# Shaping a nanobody against a Streptomyces kinase

Target, a Streptomyces serine/threonine protein kinase (possibly one domain): MTFGAAGDDRTLAITYSKRVGPDPVAVWRDEVEPNLEQSGDYRRIGEIRATTYQGREAADMEWTADVDGTRVHTFGRGFLLGEGRSFSLRWTTPDADWEDKANQEALRAFLKTFRPGSG

Starting nanobody: QVQLVESGGGSVQAGGSLRLSCAASGNISFVAFMGWFRQAPGKEREGVAALHRNYGGTYYADSVKGRFTVSLDNAKNTVYLQMNSLKPEDTALYYCAADEDGLYGLVLDAAEYDYWGQGTQVTVSA

Here is the predicted structure of the unmutated complex.
């Protein structure tokens, strides 16, 4: 599922997966990143970092790549729902817009309000 | 609902030490980062130190590195700030804060934190 705001080059993709694997860092590194590396001029930014999100095990990865002639910058968060299920949230903008204060505030606000289930 | 209660503030001479405590209660299983912030009169609230409750890692403002240590007692759900070699510029109201989102890039940014304590005063005399 992908969302974009009117008049805005930001996109949000939400992916649900049924997987066996208790380590969200390993999911990014071993299952997702190899596919991303096939994309145009893929570059990871920094380390894949373990964290928690609303009490669930999570991991973050950040990267840039060329998509349809535009350099884009993505922040990805994968988090576990238990029993091999997970969500992936991906927030993408043109790379030139990544550091804009409004973009950073919007990402922060989305993460604070997103709920995969009730409450 | 997470409640945070600070204690341990007080007055001390420059060069002294204090240890702040922050007891957390409520839905603490949702907490990712816990942090200490401070606000001096006429200044913006600023991040001092923080840690990730589950994965470790500590973060410090440059102004306190080497002098302050943040730590966590998971059994008591209490975060501590050990403040050594205190200076008059450390004088401020110190707040404990908690975050549910776990976003590393802004761990010392007050806007990332959802829950706040009432504050405990630290006064360092010359």
């Amino acid at each position: 599922m992908t969302f974009g705001a009117a008049g805005d080059d930001r996109t949000l993709a939400i992916t649900y997966s049924k997987r066996v694997g208790p380590d969200p860092v390993a999911v990014w590194r071993d299952e997702v990143e190899p596919n991303l590396e096939q994309s145009g001029d893929y570059r990871r930014i920094g380390e894949i970092r373990a964290t928690t999100y609303q009490g669930r095990e999570a991991a973050d990865m950040e990267w840039t790549a060329d998509v349809d002639g535009t350099r884009v910058h993505t922040f990805g968060r994968g988090f576990l729902l238990g029993e091999g299920r997970s969500f992936s949230l991906r927030w993408t903008t043109p790379d030139a817009d990544w550091e804009d204060k409004a973009n950073q505030e919007a990402l922060r606000a989305f993460l604070k309000t997103f709920r995969p289930g009730s409450g | 609902q997470v409640q945070l209660v600070e204690s341990g503030g007080g007055s001390v001479q420059a060069g002294g030490s204090l240890r702040l405590s922050c007891a957390a209660s409520g839905n603490i299983s949702f907490v990712a980062f816990m942090g200490w912030f401070r606000q001096a009169p006429g200044k913006e609230r600023e991040g001092v130190a923080a840690l990730h409750r589950n994965y470790g890692g500590t973060y410090y403002a440059d102004s306190v590195k080497g002098r302050f240590t943040v730590s966590l007692d998971n059994a008591k759900n209490t975060v501590y700030l050990q403040m050594n070699s205190l200076k008059p510029e450390d004088t401020a109201l110190y707040y404990c804060a908690a975050d549910e989102d776990g976003l590393y890039g802004l761990v010392l940014d007050a806007a990332e934190y959802d829950y706040w304590g009432q504050g405990t005063q630290v006064t360092v005399s010359a």

The nanobody's CDR2 lies against the target strand spanning Arg49 to Thr52, while CDR3 reaches a helix bearing Arg108, Leu111 and Lys112. All structures and binding effects here are computed predictions, not laboratory measurements.

Numbering is sequential along each chain. Swapped residues are the nanobody's and their contact partners the target's. Each candidate is built on, and compared with, the best design so far.

## 1. F30N, D101N, V107A

Phe30 rests on Gln54, Asp101 forms a salt bridge with Lys112, and Val107 has no lasting contact. Tighter or looser binding after these swaps?

Result: Looser, by prediction. Asn30 still meets Gln54. Asn101 trades the salt bridge for a hydrogen bond to Arg108's backbone, and the nanobody's Glu100 loses its backbone bond to Gln54. No single cause is isolated.

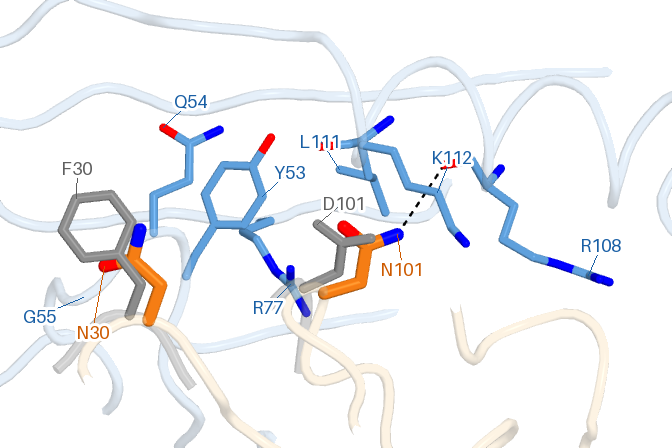
D101N and F30N near target Gln54, Arg108 and Lys112, with old side chains gray, new ones orange and target residues blue. The close-ups each come from a single predicted structure, whose polar contacts are dashed; the text goes by what most predictions agree on, which may be fewer bonds.

## 2. Y55T, D101E, Y104W

Tyr55 and Tyr104 lie against the strand around Thr51, and Asp101 pairs with Lys112. Would this candidate bind less well?

Result: Yes, far less well in the model, with no reliable pose. Resizing both tyrosines may spoil the fit along the strand.

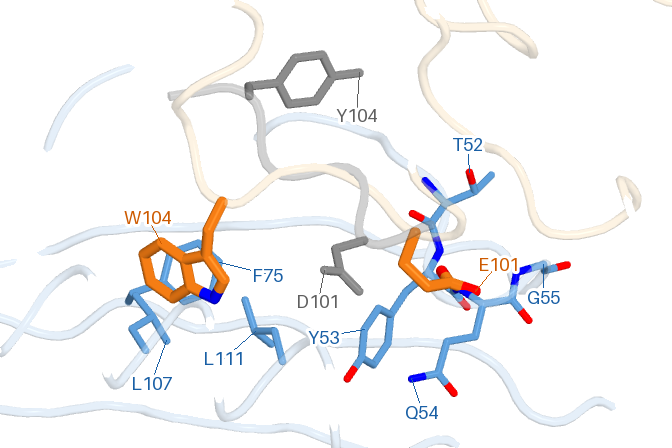
Y104W and D101E overlaid on the earlier pose, near target Gln54, Phe75 and Leu111.

## 3. N54S, L106R, A110P

Asn54 hydrogen-bonds to Thr52, Leu106 grazes Arg108, and Ala110 makes no regular contact. How does this candidate bind?

Result: More tightly, as computed, and all three swaps stay. Ser54 only brushes Thr52, Arg106 sits near the like-charged Arg108, and Pro110 stays clear. These contacts do not explain the gain, though proline might stiffen CDR3.

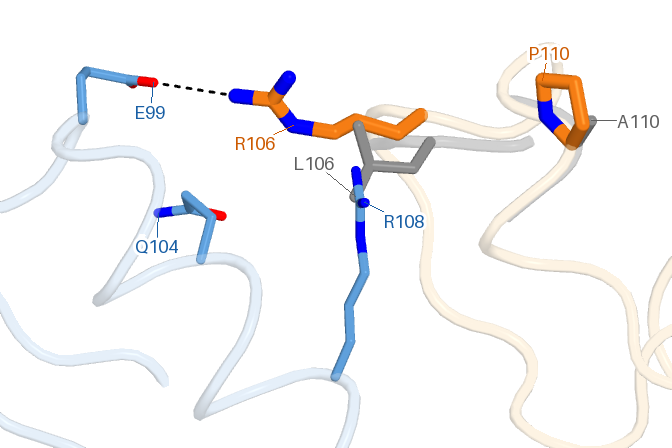
L106R and A110P near target Glu99, Gln104 and Arg108.

## 4. F30Q, Y104I, R106W

Phe30 touches Gln54, Tyr104 contacts Arg49, Ala50 and Thr51, and Arg106 neighbors Arg108. Would you expect these swaps to help?

Result: No, predicted engagement seems unaffected, and they are dropped. Gln30 keeps Gln54, Ile104 retains only Arg49, and Trp106 settles against Gln104 and Arg108. Gains and losses may cancel.

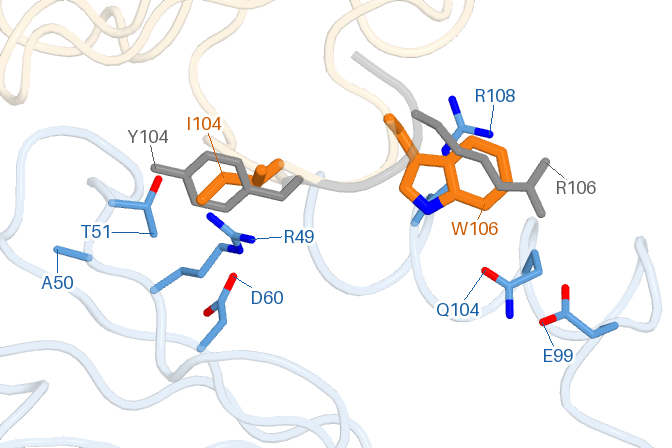
Y104I and R106W near target Arg49, Gln104 and Arg108.

## 5. F30L

Phe30, in CDR1, leans on Gln54. Does this swap compromise binding?

Result: No, it is a predicted improvement, and it is kept. Leu30 touches the same residue, so perhaps a smaller hydrophobic side chain fits this target loop more comfortably.

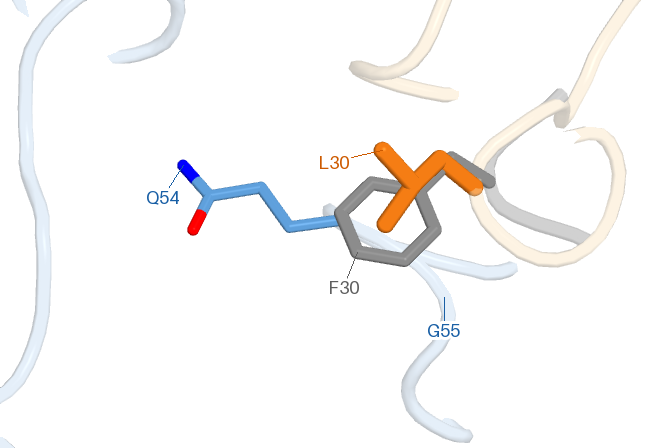
F30L beside target Gln54 and Gly55.

## 6. L103A

Leu103 nestles against Phe75 and Leu111. Tighter or looser after this swap?

Result: Much looser, the model says. Ala103 merely skims Asp60 and Arg77, and the nanobody's Glu100 and Gly102 lose backbone bonds to Gln54 and Thr51. A methyl group probably cannot cover the hydrophobic patch where leucine anchors the loop.

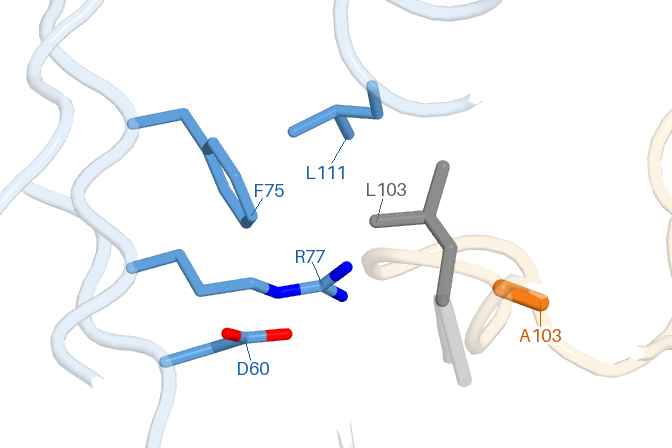
L103A among target Asp60, Phe75, Arg77 and Leu111.

## 7. Y113R

Tyr113 makes only glancing contact with Lys112. Would this candidate bind less well?

Result: Yes, predicted binding falls sharply and the pose becomes uncertain. So faint a contact explains little. Tyrosine may support CDR3's shape, or arginine may be repelled by the basic helix.

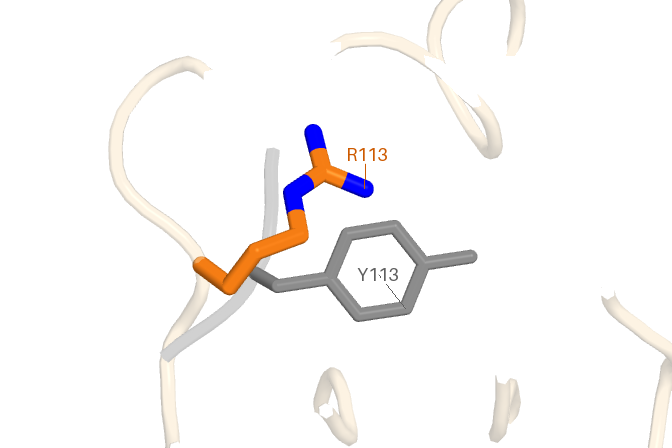
Y113R overlaid on the earlier pose, with no target residue close enough to draw.

## 8. L30Y, Y55R, A111L

Leu30 meets Gln54, Tyr55 covers Ala50 through Thr52, and Ala111 grazes Arg108 and Lys112. How does this candidate bind?

Result: Far more weakly, by prediction, with no dependable pose. Losing the flat ring against the strand could matter, as could added bulk at the other positions.

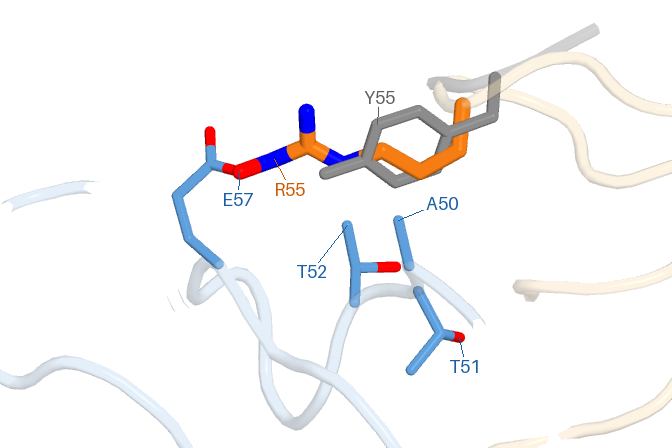
Y55R beside target Ala50, Thr51, Thr52 and Glu57.

## 9. R53W, D101V, A111S

Arg53 has no steady partner, Asp101 pairs with Lys112, and Ala111 skims the helix. Would you expect these swaps to help?

Result: No, computed binding is about the same, and none is adopted. Trp53 finds no partner, and Ser111 still only skims. Val101 fits against the target's Tyr53, Leu111 and Lys112, suggesting that nonpolar contact can replace the salt bridge.

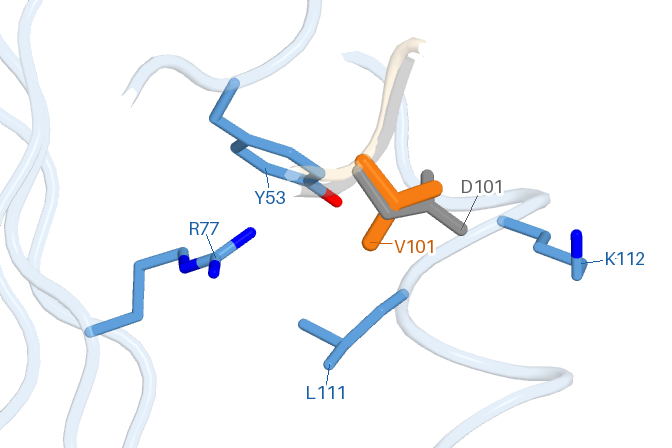
D101V among target Tyr53, Arg77, Leu111 and Lys112.

## 10. L30F, H52E, R106L

Leu30 touches Gln54, His52 hydrogen-bonds to Thr51 and rests on Thr52, and Arg106 now bonds to Gln104. Do these swaps compromise binding?

Result: Yes, severely in the prediction, leaving no trustworthy pose. Two swaps restore residues the starting design tolerates, so suspicion falls on Glu52, which lacks histidine's ring and hydrogen-bond donor.

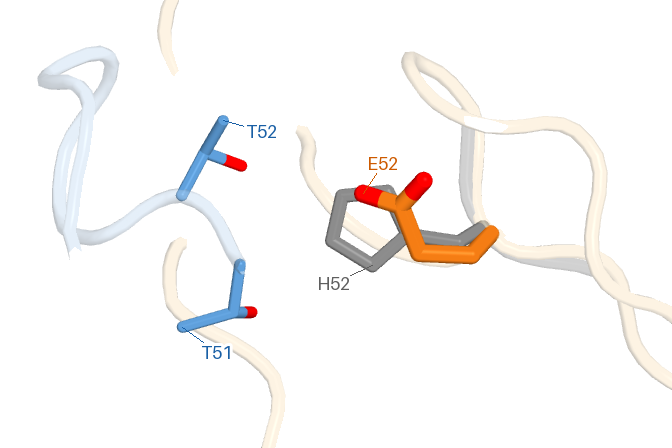
H52E overlaid on the earlier pose, beside target Thr51 and Thr52.

## 11. A111S

Ala111 lightly touches Arg108 and Lys112. Tighter or looser after this swap?

Result: Far looser as modelled, with the pose unresolved. The contacts offer no explanation. Candidate 9 tolerates this serine, so its effect appears to depend on accompanying swaps.

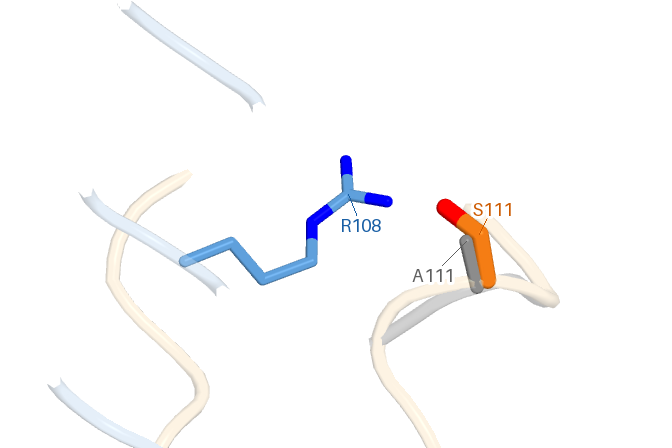
A111S overlaid on the earlier pose, near target Arg108.

## 12. V31Y, G102I, D109Y

Val31 brushes Thr52, Gly102's backbone bonds to Thr51 and Arg77, and Asp109 pairs with Arg108. Would this candidate bind less well?

Result: Yes, much less well by prediction, and no convincing pose emerges. Isoleucine may crowd glycine's close approach, though the removed charge or added rings could also contribute.

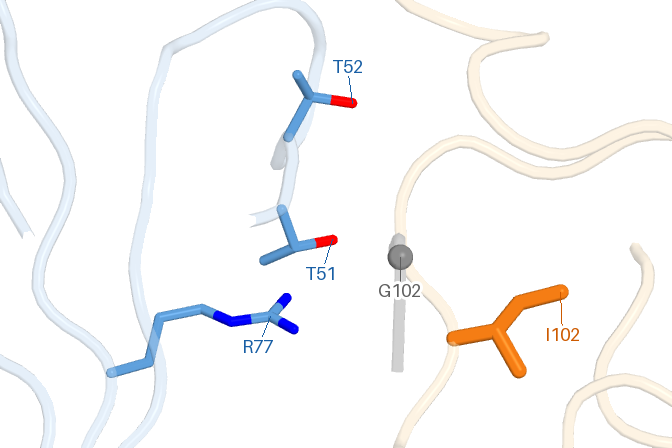
G102I overlaid on the earlier pose, near target Thr51, Thr52 and Arg77.

## 13. H52N, Y55F, R106S

His52 and Tyr55 hold Thr51 and Thr52, while Arg106 bonds to Gln104. How does this candidate bind?

Result: Far more weakly in the model, without a settled pose. Phenylalanine preserves a ring, so the shorter residues at 52 and 106 are plausible causes, although tyrosine's hydroxyl may matter.

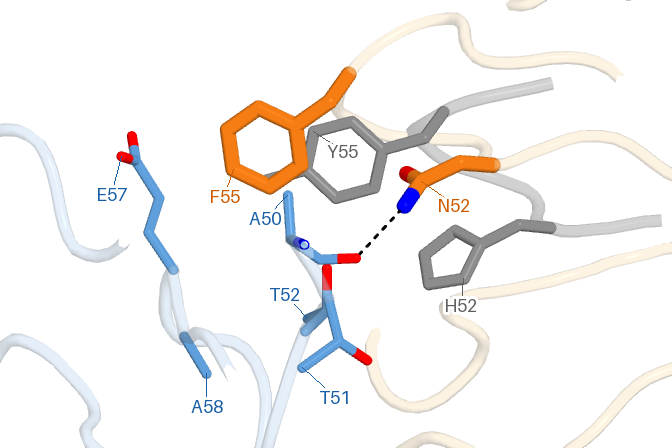
Y55F and H52N beside target Ala50, Thr51 and Thr52.

## 14. D101V, G105F, A111S

Asp101 pairs with Lys112, Gly105 has no lasting contact, and Ala111 grazes the helix. Would you expect these swaps to help?

Result: Yes, they are predicted to help, and all are kept. Val101 lies against Arg108, Leu111 and Lys112, Phe105 reaches Phe75, Trp98 and Gln104, and Ser111 hydrogen-bonds to Glu105. The nanobody's Leu103 gains Leu107 and Arg108, while some hydrogen bonds elsewhere disappear. Candidate 9 shares the other two swaps without gaining, which suggests Phe105's aromatic packing matters, though that candidate also carries R53W.

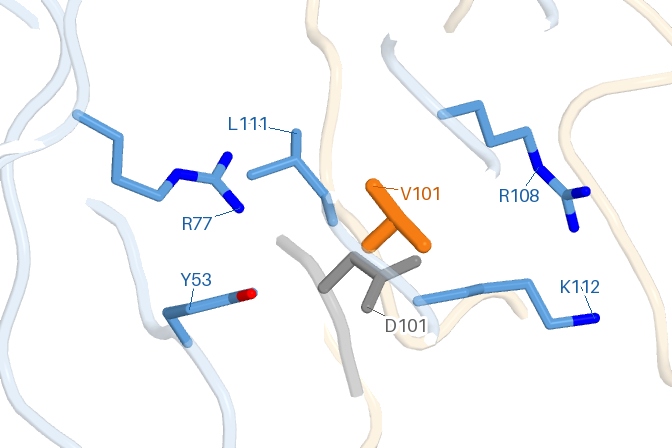
D101V among target Tyr53, Arg77, Arg108, Leu111 and Lys112.

## 15. H52L, Y104I, D114L

His52 bonds to Thr51, Tyr104 touches Arg49 and bonds to Glu62, and Asp114 pairs with Arg108 and Lys112. Do these swaps compromise binding?

Result: Yes, predicted binding drops steeply, with no credible pose. None of the new side chains can hydrogen-bond. Candidate 4 tolerates Ile104, hinting that the other swaps matter more.

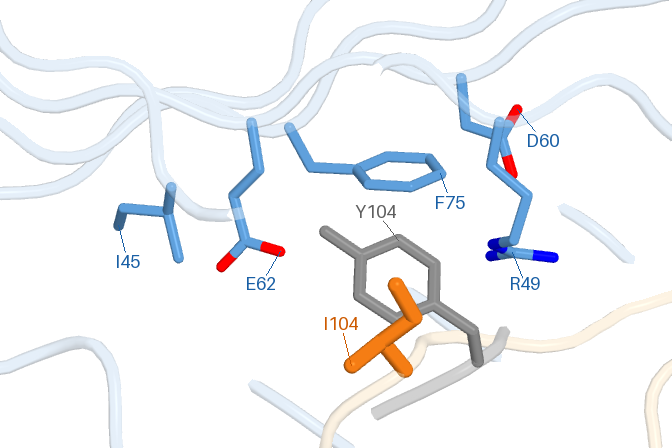
Y104I near target Arg49, Glu62 and Phe75.

## What this target wants

Candidate 14 is the best overall, with a confident modelled interface and far better predicted binding than the start. It carries F30L, N54S, D101V, G105F, L106R, A110P and A111S.

Final nanobody: QVQLVESGGGSVQAGGSLRLSCAASGNISLVAFMGWFRQAPGKEREGVAALHRSYGGTYYADSVKGRFTVSLDNAKNTVYLQMNSLKPEDTALYYCAADEVGLYFRVLDPSEYDYWGQGTQVTVSA

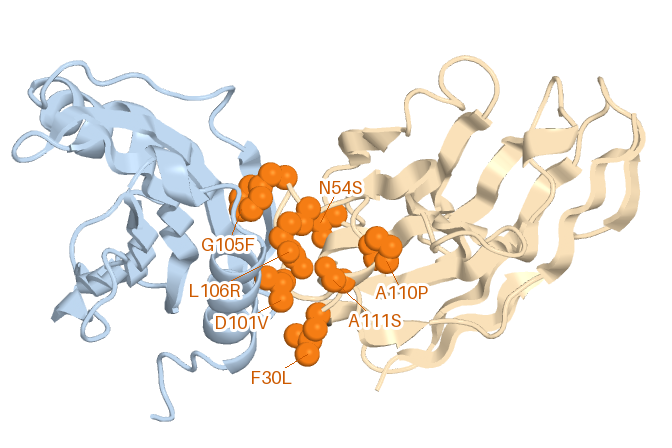
The final complex, with the target pale blue, the nanobody pale orange and changed side chains as orange spheres.

The predictions favor a hydrophobic CDR3 center: Val101, Leu103 and Phe105 covering the target's Phe75, Trp98, Leu107 and Leu111. Leu103 has the most direct support, and Gly102 keeps a backbone bond to Arg77. Around this center, they favor leucine at 30 against Gln54, the rings of His52 and Tyr55 along the strand, and acidic Glu112 and Asp114 facing the basic helix.

They argue against shrinking Leu103, putting arginine at 113, or introducing Ser111 alone. Replacing His52, Tyr55 or Gly102 also looks risky, although those positions change only alongside others.